Q: Which surface of the target does this nanobody cover? The target is a HicB-like antitoxin of toxin-antitoxin system domain-containing protein, possibly just one domain of it.

Target sequence: MKLLSYRILLRKEPEGGYTVIVPSLPGCITYGDTIEQAIKMAKEAIELYIESLKEHGEEIPKEEGTFEYTLTMEAHS

Starting nanobody: QLQLVESGGGLVQAGGSMRLSCAASRNIDYFFVGWHRQAPGKQRELVAKIYIDMTKHADSVKGRFTISRDNTKNTVYLQMNSLKVEDTAVYYCAARDPRTDPEYWGQGTQVTVSS

The predicted pose of the binder on its target:
């Protein structure tokens, strides 16, 4: 069994709930009303994305060599 | 509330083709939608699943069945080709809202494949 790891970004919506995007899988987006639900749905969406790629003979993107960094900037007024 | 209505089932000869439709009462563009089937005496099984434009088919139907959708009609399809007697079952459409994960089911449509 091989494990695949993907970063996910959750954004809390003003109306409530969370939108999830998967930076390394373009178009892989989902939603959940709680963080736990959003993560659960992200896993299911990622799994389906990967299966769809396999069915079409496409390569599965990997996050190998990807780094995450946060830049803190002073905002001008 | 979401209502799902399957149609297109019936009797077909082995080797034939048939297309099932699942019409939704409202927009399901961002729902997980799947076709399931249940043969007599067997457990219900997933046949195919679609989310946005991502699809998955069960190994037993790969190359023969294709799930697709038309968002302008709130309808998901299952194109079934090269039908076998073993495909005889009641076919159900199911949809899940990812926000809260409630699952909605249609009442099913019978597909009978005769040899």
């Amino acid at each position: 069994m091989k494990l695949l790891s993907y970063r996910i970004l959750l954004r809390k919506e003003p109306e409530g709930g969370y939108t999830v995007i998967v930076p390394s899988l373009p178009g892989c987006i989902t939603y959940g009303d709680t963080i736990e639900q959003a993560i659960k749905m992200a896993k299911e969406a990622i799994e389906l994305y990967i299966e769809s790629l396999k069915e079409h003979g496409e390569e599965i993107p990997k996050e190998e060599g990807t780094f995450e960094y946060t830049l803190t900037m002073e905002a001008h007024s | 509330q979401l209502q799902l209505v399957e149609s297109g089932g019936g009797l077909v000869q082995a080797g034939g083709s048939m297309r099932l439709s699942c019409a939704a009462s409202r927009n399901i563009d961002y729902f997980f939608v799947g076709w399931h089937r249940q043969a007599p005496g067997k457990q219900r099984e997933l046949v195919a699943k679609i989310y946005i434009d991502m699809t998955k088919h069960a190994d037993s139907v790969k190359g023969r069945f294709t799930i697709s959708r038309d968002n302008t009609k709130n309808t998901v399809y299952l194109q079934m080709n090269s039908l076998k007697v073993e495909d005889t079952a009641v076919y159900y459409c199911a949809a899940r809202d990812p926000r809260t994960d409630p699952e909605y089911w249609g009442q099913g449509t019978q597909v009978t494949v005769s040899s």

A: It covers a helical face and the neighbouring strand. The target's Ile29, Met41, Ala45 and Leu48 form a nonpolar patch, bordered by its charged Asp33, Lys40, Glu44 and Glu55. The binder's CDR2 reaches from the strand to target Glu55, CDR1 puts Phe32 on the helix, and CDR3 lies near target Asp33 and Lys40. Numbering runs sequentially along each chain, not by an antibody scheme. Every structure and binding outcome here is computed, not measured.

Q: What does p.Tyr51Asn/p.Ile52Leu/p.Arg96Leu do to the binder?

A: Predicted binding is stronger, and this candidate becomes the parent sequence. In CDR2, Asn51 gives up tyrosine's hydrogen bonds to target Ile29 and Thr30, while Leu52 sits more snugly against Ile29. In CDR3, Leu96 trades a salt bridge with target Glu44 for contact with target Met41, which binder Phe32 now reaches too. Better nonpolar packing may outweigh the lost bonds, though no single mutation can take the credit.

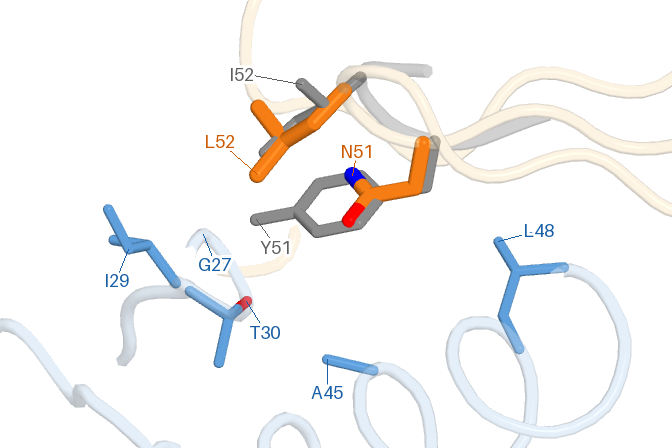
Mutations p.Tyr51Asn/p.Ile52Leu, with old side chains gray, new ones orange and target residues, including Ile29, Thr30 and Leu48, blue. Only one of the repeated predictions is pictured each time, with dashes for its possible hydrogen bonds; the description keeps to bonds found in a majority of the models.

Q: How does p.Asn51Ile/p.Pro98Tyr fare?

A: Predicted affinity is far lower. In the parent sequence, Asn51 only grazes the target, but Pro98 rests on target Met41 and hydrogen-bonds through its backbone to target Gln37. Proline's rigidity may shape CDR3, although the candidate has no reliable placement from which to read new contacts.

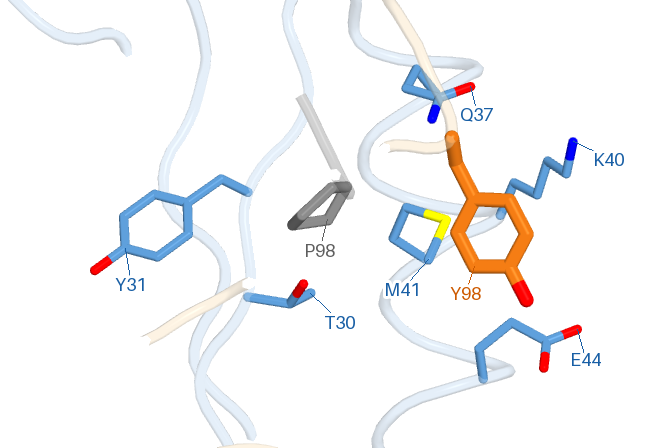
Mutation p.Pro98Tyr, overlaid on the parent sequence's pose, near target Gln37 and Met41.

Q: And p.Leu52Tyr/p.His57Tyr/p.Leu96Arg?

A: These are expected to hurt badly. They replace the leucines touching target Ile29 and Met41, and the CDR2 histidine that hydrogen-bonds to target Glu55. How this candidate would sit is uncertain, so the cause stays open.

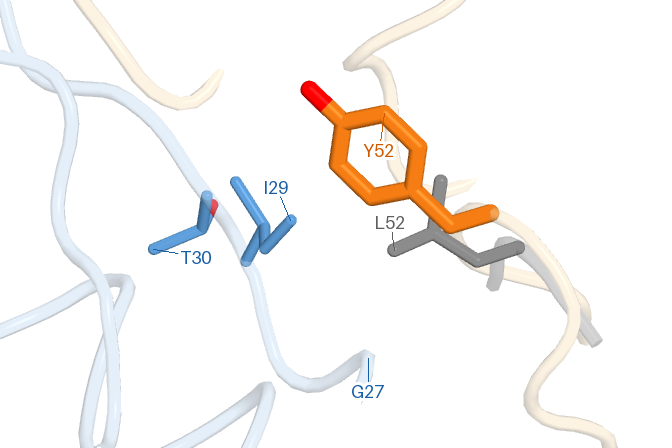
Mutation p.Leu52Tyr beside target Gly27, Ile29 and Thr30.

Q: What about p.Met54Leu/p.His57Tyr?

A: The pair is predicted to weaken binding greatly. Binder Met54, in CDR2, normally lies against target Leu48, Tyr49 and Ser52. A branched leucine might fit less well than flexible methionine, but the histidine changes too, and no dependable complex emerges.

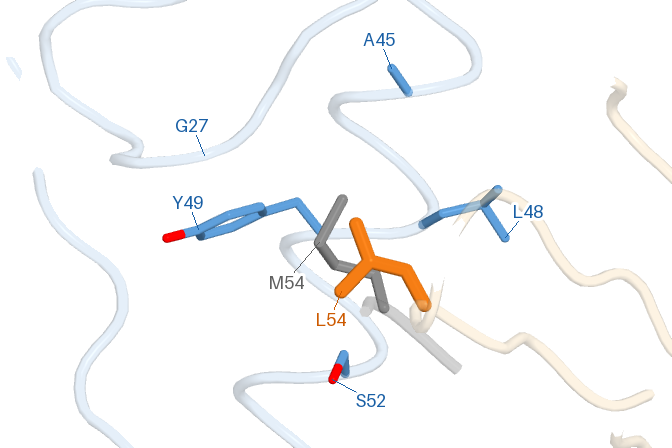
Mutation p.Met54Leu beside target Leu48, Tyr49 and Ser52.

Q: What happens with p.Met54Leu/p.Pro98Leu/p.Asp101Trp?

A: Predicted binding is much weaker. Besides replacing the methionine and proline, this removes the CDR3 aspartate that pairs with target Lys40. Tryptophan cannot supply that charge, and its own contacts are unknown because the binder's position is unresolved.

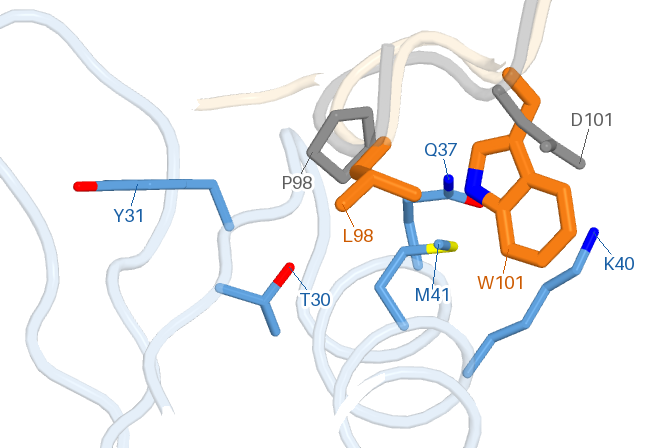
Mutations p.Pro98Leu/p.Asp101Trp, overlaid on the parent sequence's pose, near target Gln37, Lys40 and Met41.

Q: How about p.Met54Tyr/p.Arg99Tyr?

A: This candidate has far lower predicted affinity. In the parent sequence's CDR3, Arg99 hydrogen-bonds to the backbone of target Gly16 and pairs backbone to backbone with target Asp33. Rings there and at binder position 54 may be hard to accommodate, but there is no trustworthy arrangement to check.

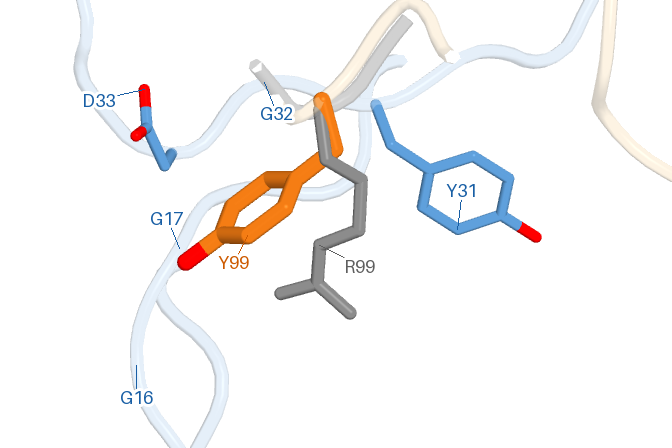
Mutation p.Arg99Tyr, overlaid on the parent sequence's pose, near target Gly16, Tyr31 and Asp33.

Q: What is expected of p.Asp53Arg/p.Arg99Lys/p.Asp101Ile?

A: It is expected to hurt severely. Binder Asp53 only brushes target Ser52, whereas Arg99 and Asp101 make defined polar bonds. Losing the salt bridge to target Lys40 could contribute, though the new interface cannot be modelled with confidence.

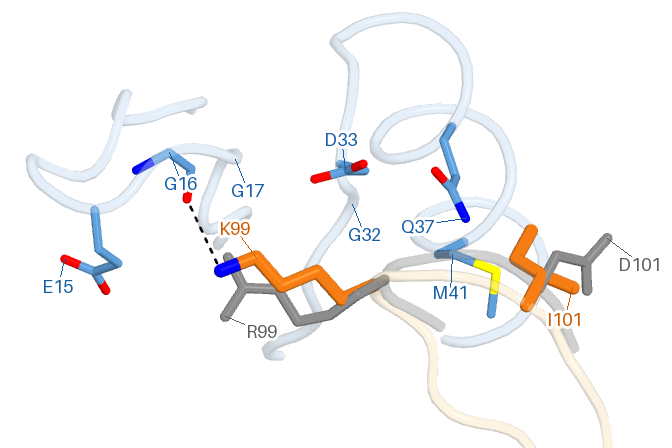
Mutations p.Arg99Lys/p.Asp101Ile near target Gly16, Asp33 and Gln37.

Q: And of p.Lys56Tyr/p.Arg99Asn/p.Thr100His?

A: Predicted binding is far weaker. Binder Lys56, in CDR2, ordinarily lies along target Leu48 and Glu51, while binder Thr100 skims target Asp33 and Gln37. Asparagine also lacks the reach of Arg99, but without a credible placement the effects cannot be separated.

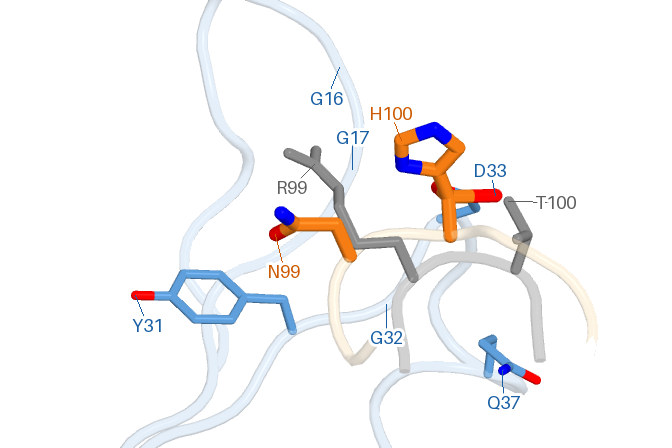
Mutations p.Arg99Asn/p.Thr100His near target Gly16, Asp33 and Gln37.

Q: What does p.Leu52Tyr/p.His57Tyr give?

A: Lower predicted affinity. Binder Tyr52 keeps contact with target Ile29 and adds a hydrogen bond to target Tyr31. However, binder Tyr57 loses both of histidine's bonds to target Glu55, and binder Thr55 loses its backbone bond to target Ser52. These losses seem to outweigh the gains, even with a new salt bridge from the binder's framework Lys62 to Glu55.

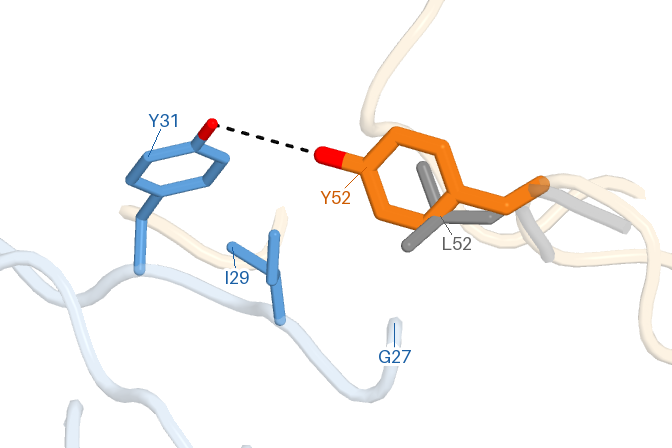
Mutation p.Leu52Tyr beside target Gly27, Ile29 and Tyr31.

Q: How does p.Tyr30Phe/p.Asp53Gly/p.Met54Val compare?

A: It is predicted to weaken binding sharply. In CDR1, Phe30 meets target Tyr31 just as tyrosine does. Binder Gly53 has no lasting contact, and Val54 keeps target Leu48 and Tyr49 but no longer reaches Ser52. Such small changes hardly explain the size of the drop; glycine may also loosen CDR2.

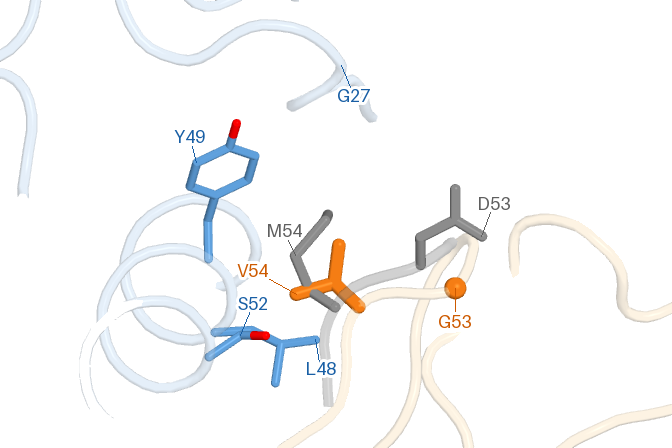
Mutations p.Asp53Gly/p.Met54Val near target Leu48, Tyr49 and Ser52.

Q: What about p.Thr100Lys/p.Pro102Glu?

A: These are expected to help, and both are carried into the parent sequence. In CDR3, Lys100 only skims target Asp33 and Gln37, like the threonine, and position 102 has no stable contact before or after. Binder Asp101, between them, gains packing against Gln37. The effect may be indirect, through loop shape, since the mutated residues' own contacts do not explain it.

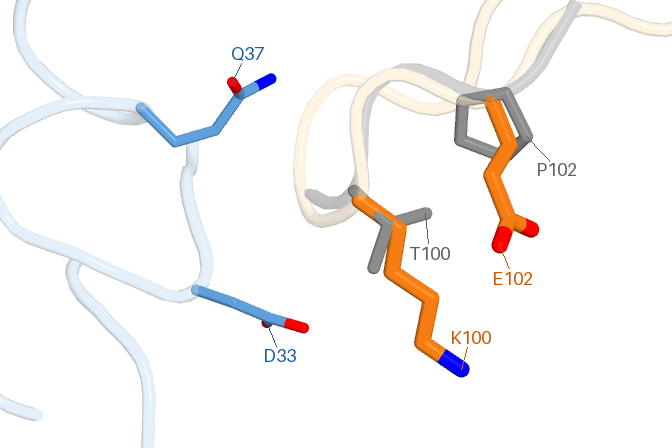
Mutations p.Thr100Lys/p.Pro102Glu with target Asp33 and Gln37.

Q: What happens with p.His57Lys/p.Arg99Ile/p.Lys100Arg?

A: Predicted affinity is much lower than for the new parent sequence. Binder Ile99 retains the backbone bond to target Asp33, while Arg100 makes no persistent contact. Binder Lys57 swaps histidine's hydrogen bonds for a salt bridge with target Glu55. Nearby, binder Thr55 loses its bond to target Ser52, and binder Lys62 its packing against Glu55. Opposite charge alone may be a poor substitute for histidine's geometry.

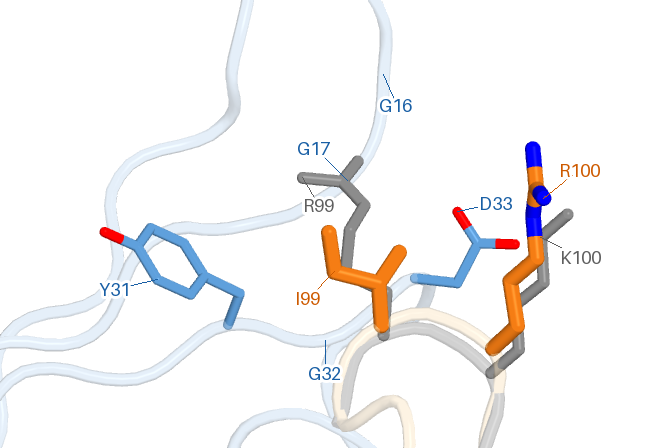
Mutations p.Arg99Ile/p.Lys100Arg near target Tyr31 and Asp33.

Q: And with p.Leu52Trp/p.Pro98Asn?

A: Binding is predicted to be far weaker. The binder side chains covering target Ile29 and Met41 become, respectively, much bulkier and polar. Either could disturb the nonpolar fit, but the candidate's orientation is too uncertain to say.

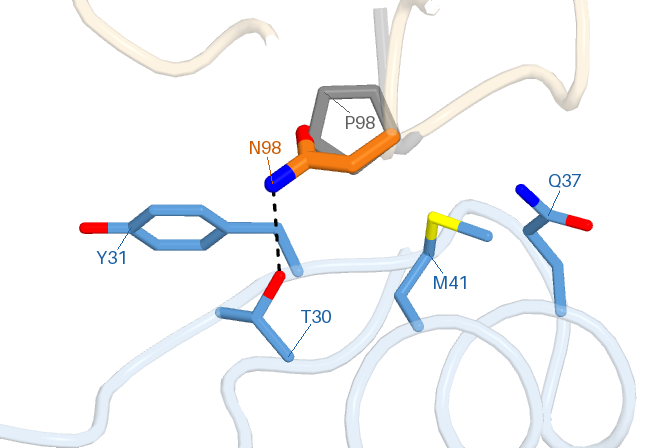
Mutation p.Pro98Asn near target Tyr31, Gln37 and Met41.

Q: How does p.Lys56Ala/p.His57Tyr fare?

A: The pair is expected to hurt. Binder Ala56 still touches target Glu51 but not Leu48, and binder Tyr57 keeps only the backbone bond to target Glu55. Binder Lys49 shifts its salt bridge from target Glu44 to Glu51 and meets Leu48, while binder Lys62 pairs with Glu55. That rearrangement apparently falls short of compensating.

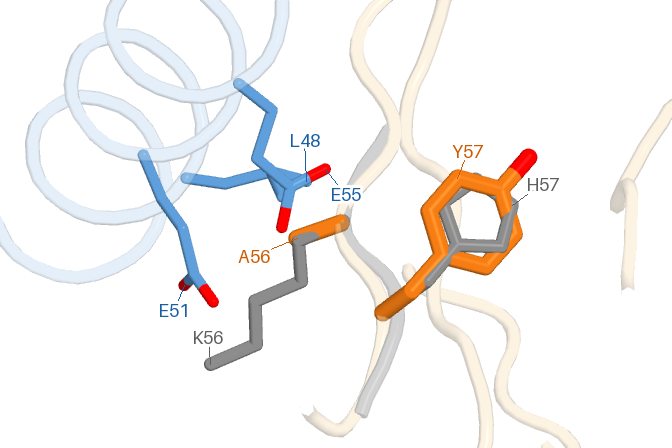
Mutations p.Lys56Ala/p.His57Tyr beside target Leu48, Glu51 and Glu55.

Q: What does p.Thr55Leu/p.Asp101Glu do?

A: It is predicted to weaken binding. Binder Leu55 preserves the backbone bond to target Ser52 and adds contact with target His56. Binder Glu101 preserves the salt bridge, but leans on target Lys40 instead of Gln37. The longer acid might fit less well, though the contacts offer no clear explanation.

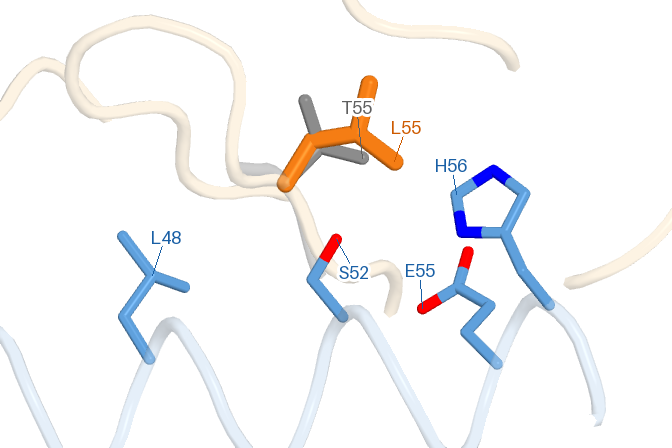
Mutation p.Thr55Leu beside target Ser52, Glu55 and His56.

Q: How about p.Thr55Val/p.His57Asn/p.Asp101Tyr?

A: Predicted affinity is far lower. Binder Val55 and Asn57 only graze the helix, without the hydrogen bonds to target Ser52 and Glu55. Binder Tyr101 rests on target Gln37 and Met41 but forfeits the Lys40 salt bridge. Binder Lys56 also leaves target Leu48, and binder Pro98 loses its bond to Gln37, suggesting that both ends of the interface loosen.

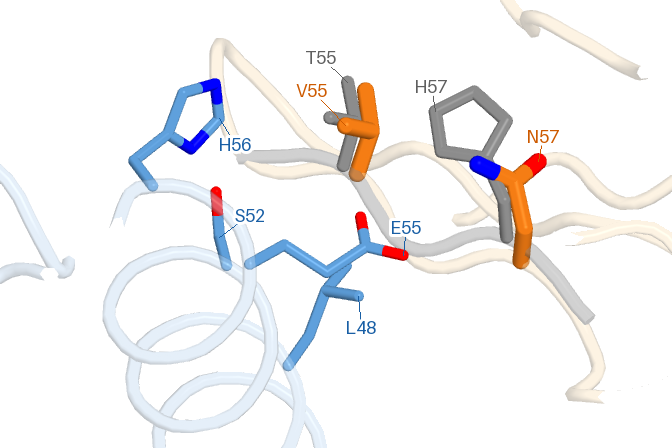
Mutations p.Thr55Val/p.His57Asn beside target Ser52, Glu55 and His56.

Q: And p.Asn51Tyr/p.Leu52Glu/p.Met54Leu?

A: Predicted binding is much weaker. Binder Tyr51 recovers its hydrogen bonds to target Ile29 and Thr30, and binder Leu54 keeps methionine's partners. But binder Glu52 scarcely reaches Ile29, plausibly because a charge suits that nonpolar spot poorly. Binder Thr55 also loses its bond to target Ser52, and new contacts from binder Lys49 to target Leu48 and binder Lys62 to target Glu51 do not appear to compensate.

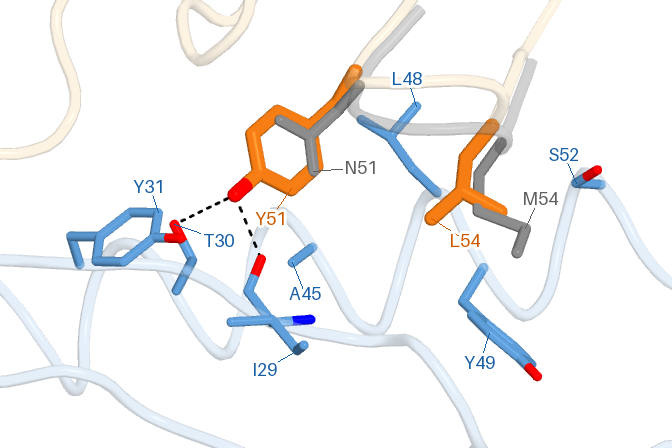
Mutations p.Asn51Tyr/p.Met54Leu near target Ile29, Thr30, Leu48 and Tyr49.

Q: Which design comes out best overall?

A: The one carrying p.Tyr51Asn/p.Ile52Leu/p.Arg96Leu/p.Thr100Lys/p.Pro102Glu. Its predicted binding is far stronger than the starting nanobody's, and its interface is modelled with confidence.

Its sequence: QLQLVESGGGLVQAGGSMRLSCAASRNIDYFFVGWHRQAPGKQRELVAKINLDMTKHADSVKGRFTISRDNTKNTVYLQMNSLKVEDTAVYYCAALDPRKDEEYWGQGTQVTVSS

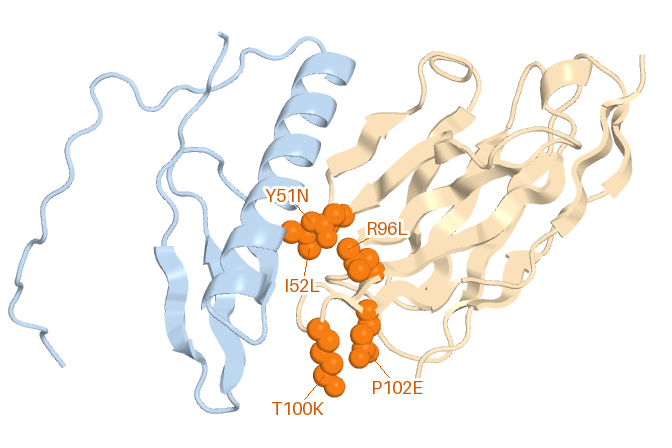
The whole final complex, with the target pale blue, the binder pale orange and side chains that differ from the start as orange spheres.

Q: So what does this target want from a binder?

A: The predictions favor a nonpolar centre: binder Leu52 on target Ile29, binder Leu96 and Pro98 on target Met41, and binder Phe32 and Met54 around target Leu48, which the long side chain of binder Lys56 also covers.

Around that centre they favor well-placed polar partners. Binder His57 hydrogen-bonds to target Glu55, the backbones of binder Thr55 and Arg99 hold target Ser52 and Asp33, and binder Lys49 and Asp101 pair with target Glu44 and Lys40. Binder Lys100 and Glu102 are favored together despite little direct contact.

They disfavor every candidate that replaces binder Met54, His57, Pro98, Arg99 or Asp101, or puts an aromatic or acidic residue at position 52. Those mutations always come with others, so each warning is an inference. Overall, the predictions favor refining the nonpolar fit with moderately sized side chains and avoiding new contacts that cost the hydrogen bonds to target Ser52 and Glu55.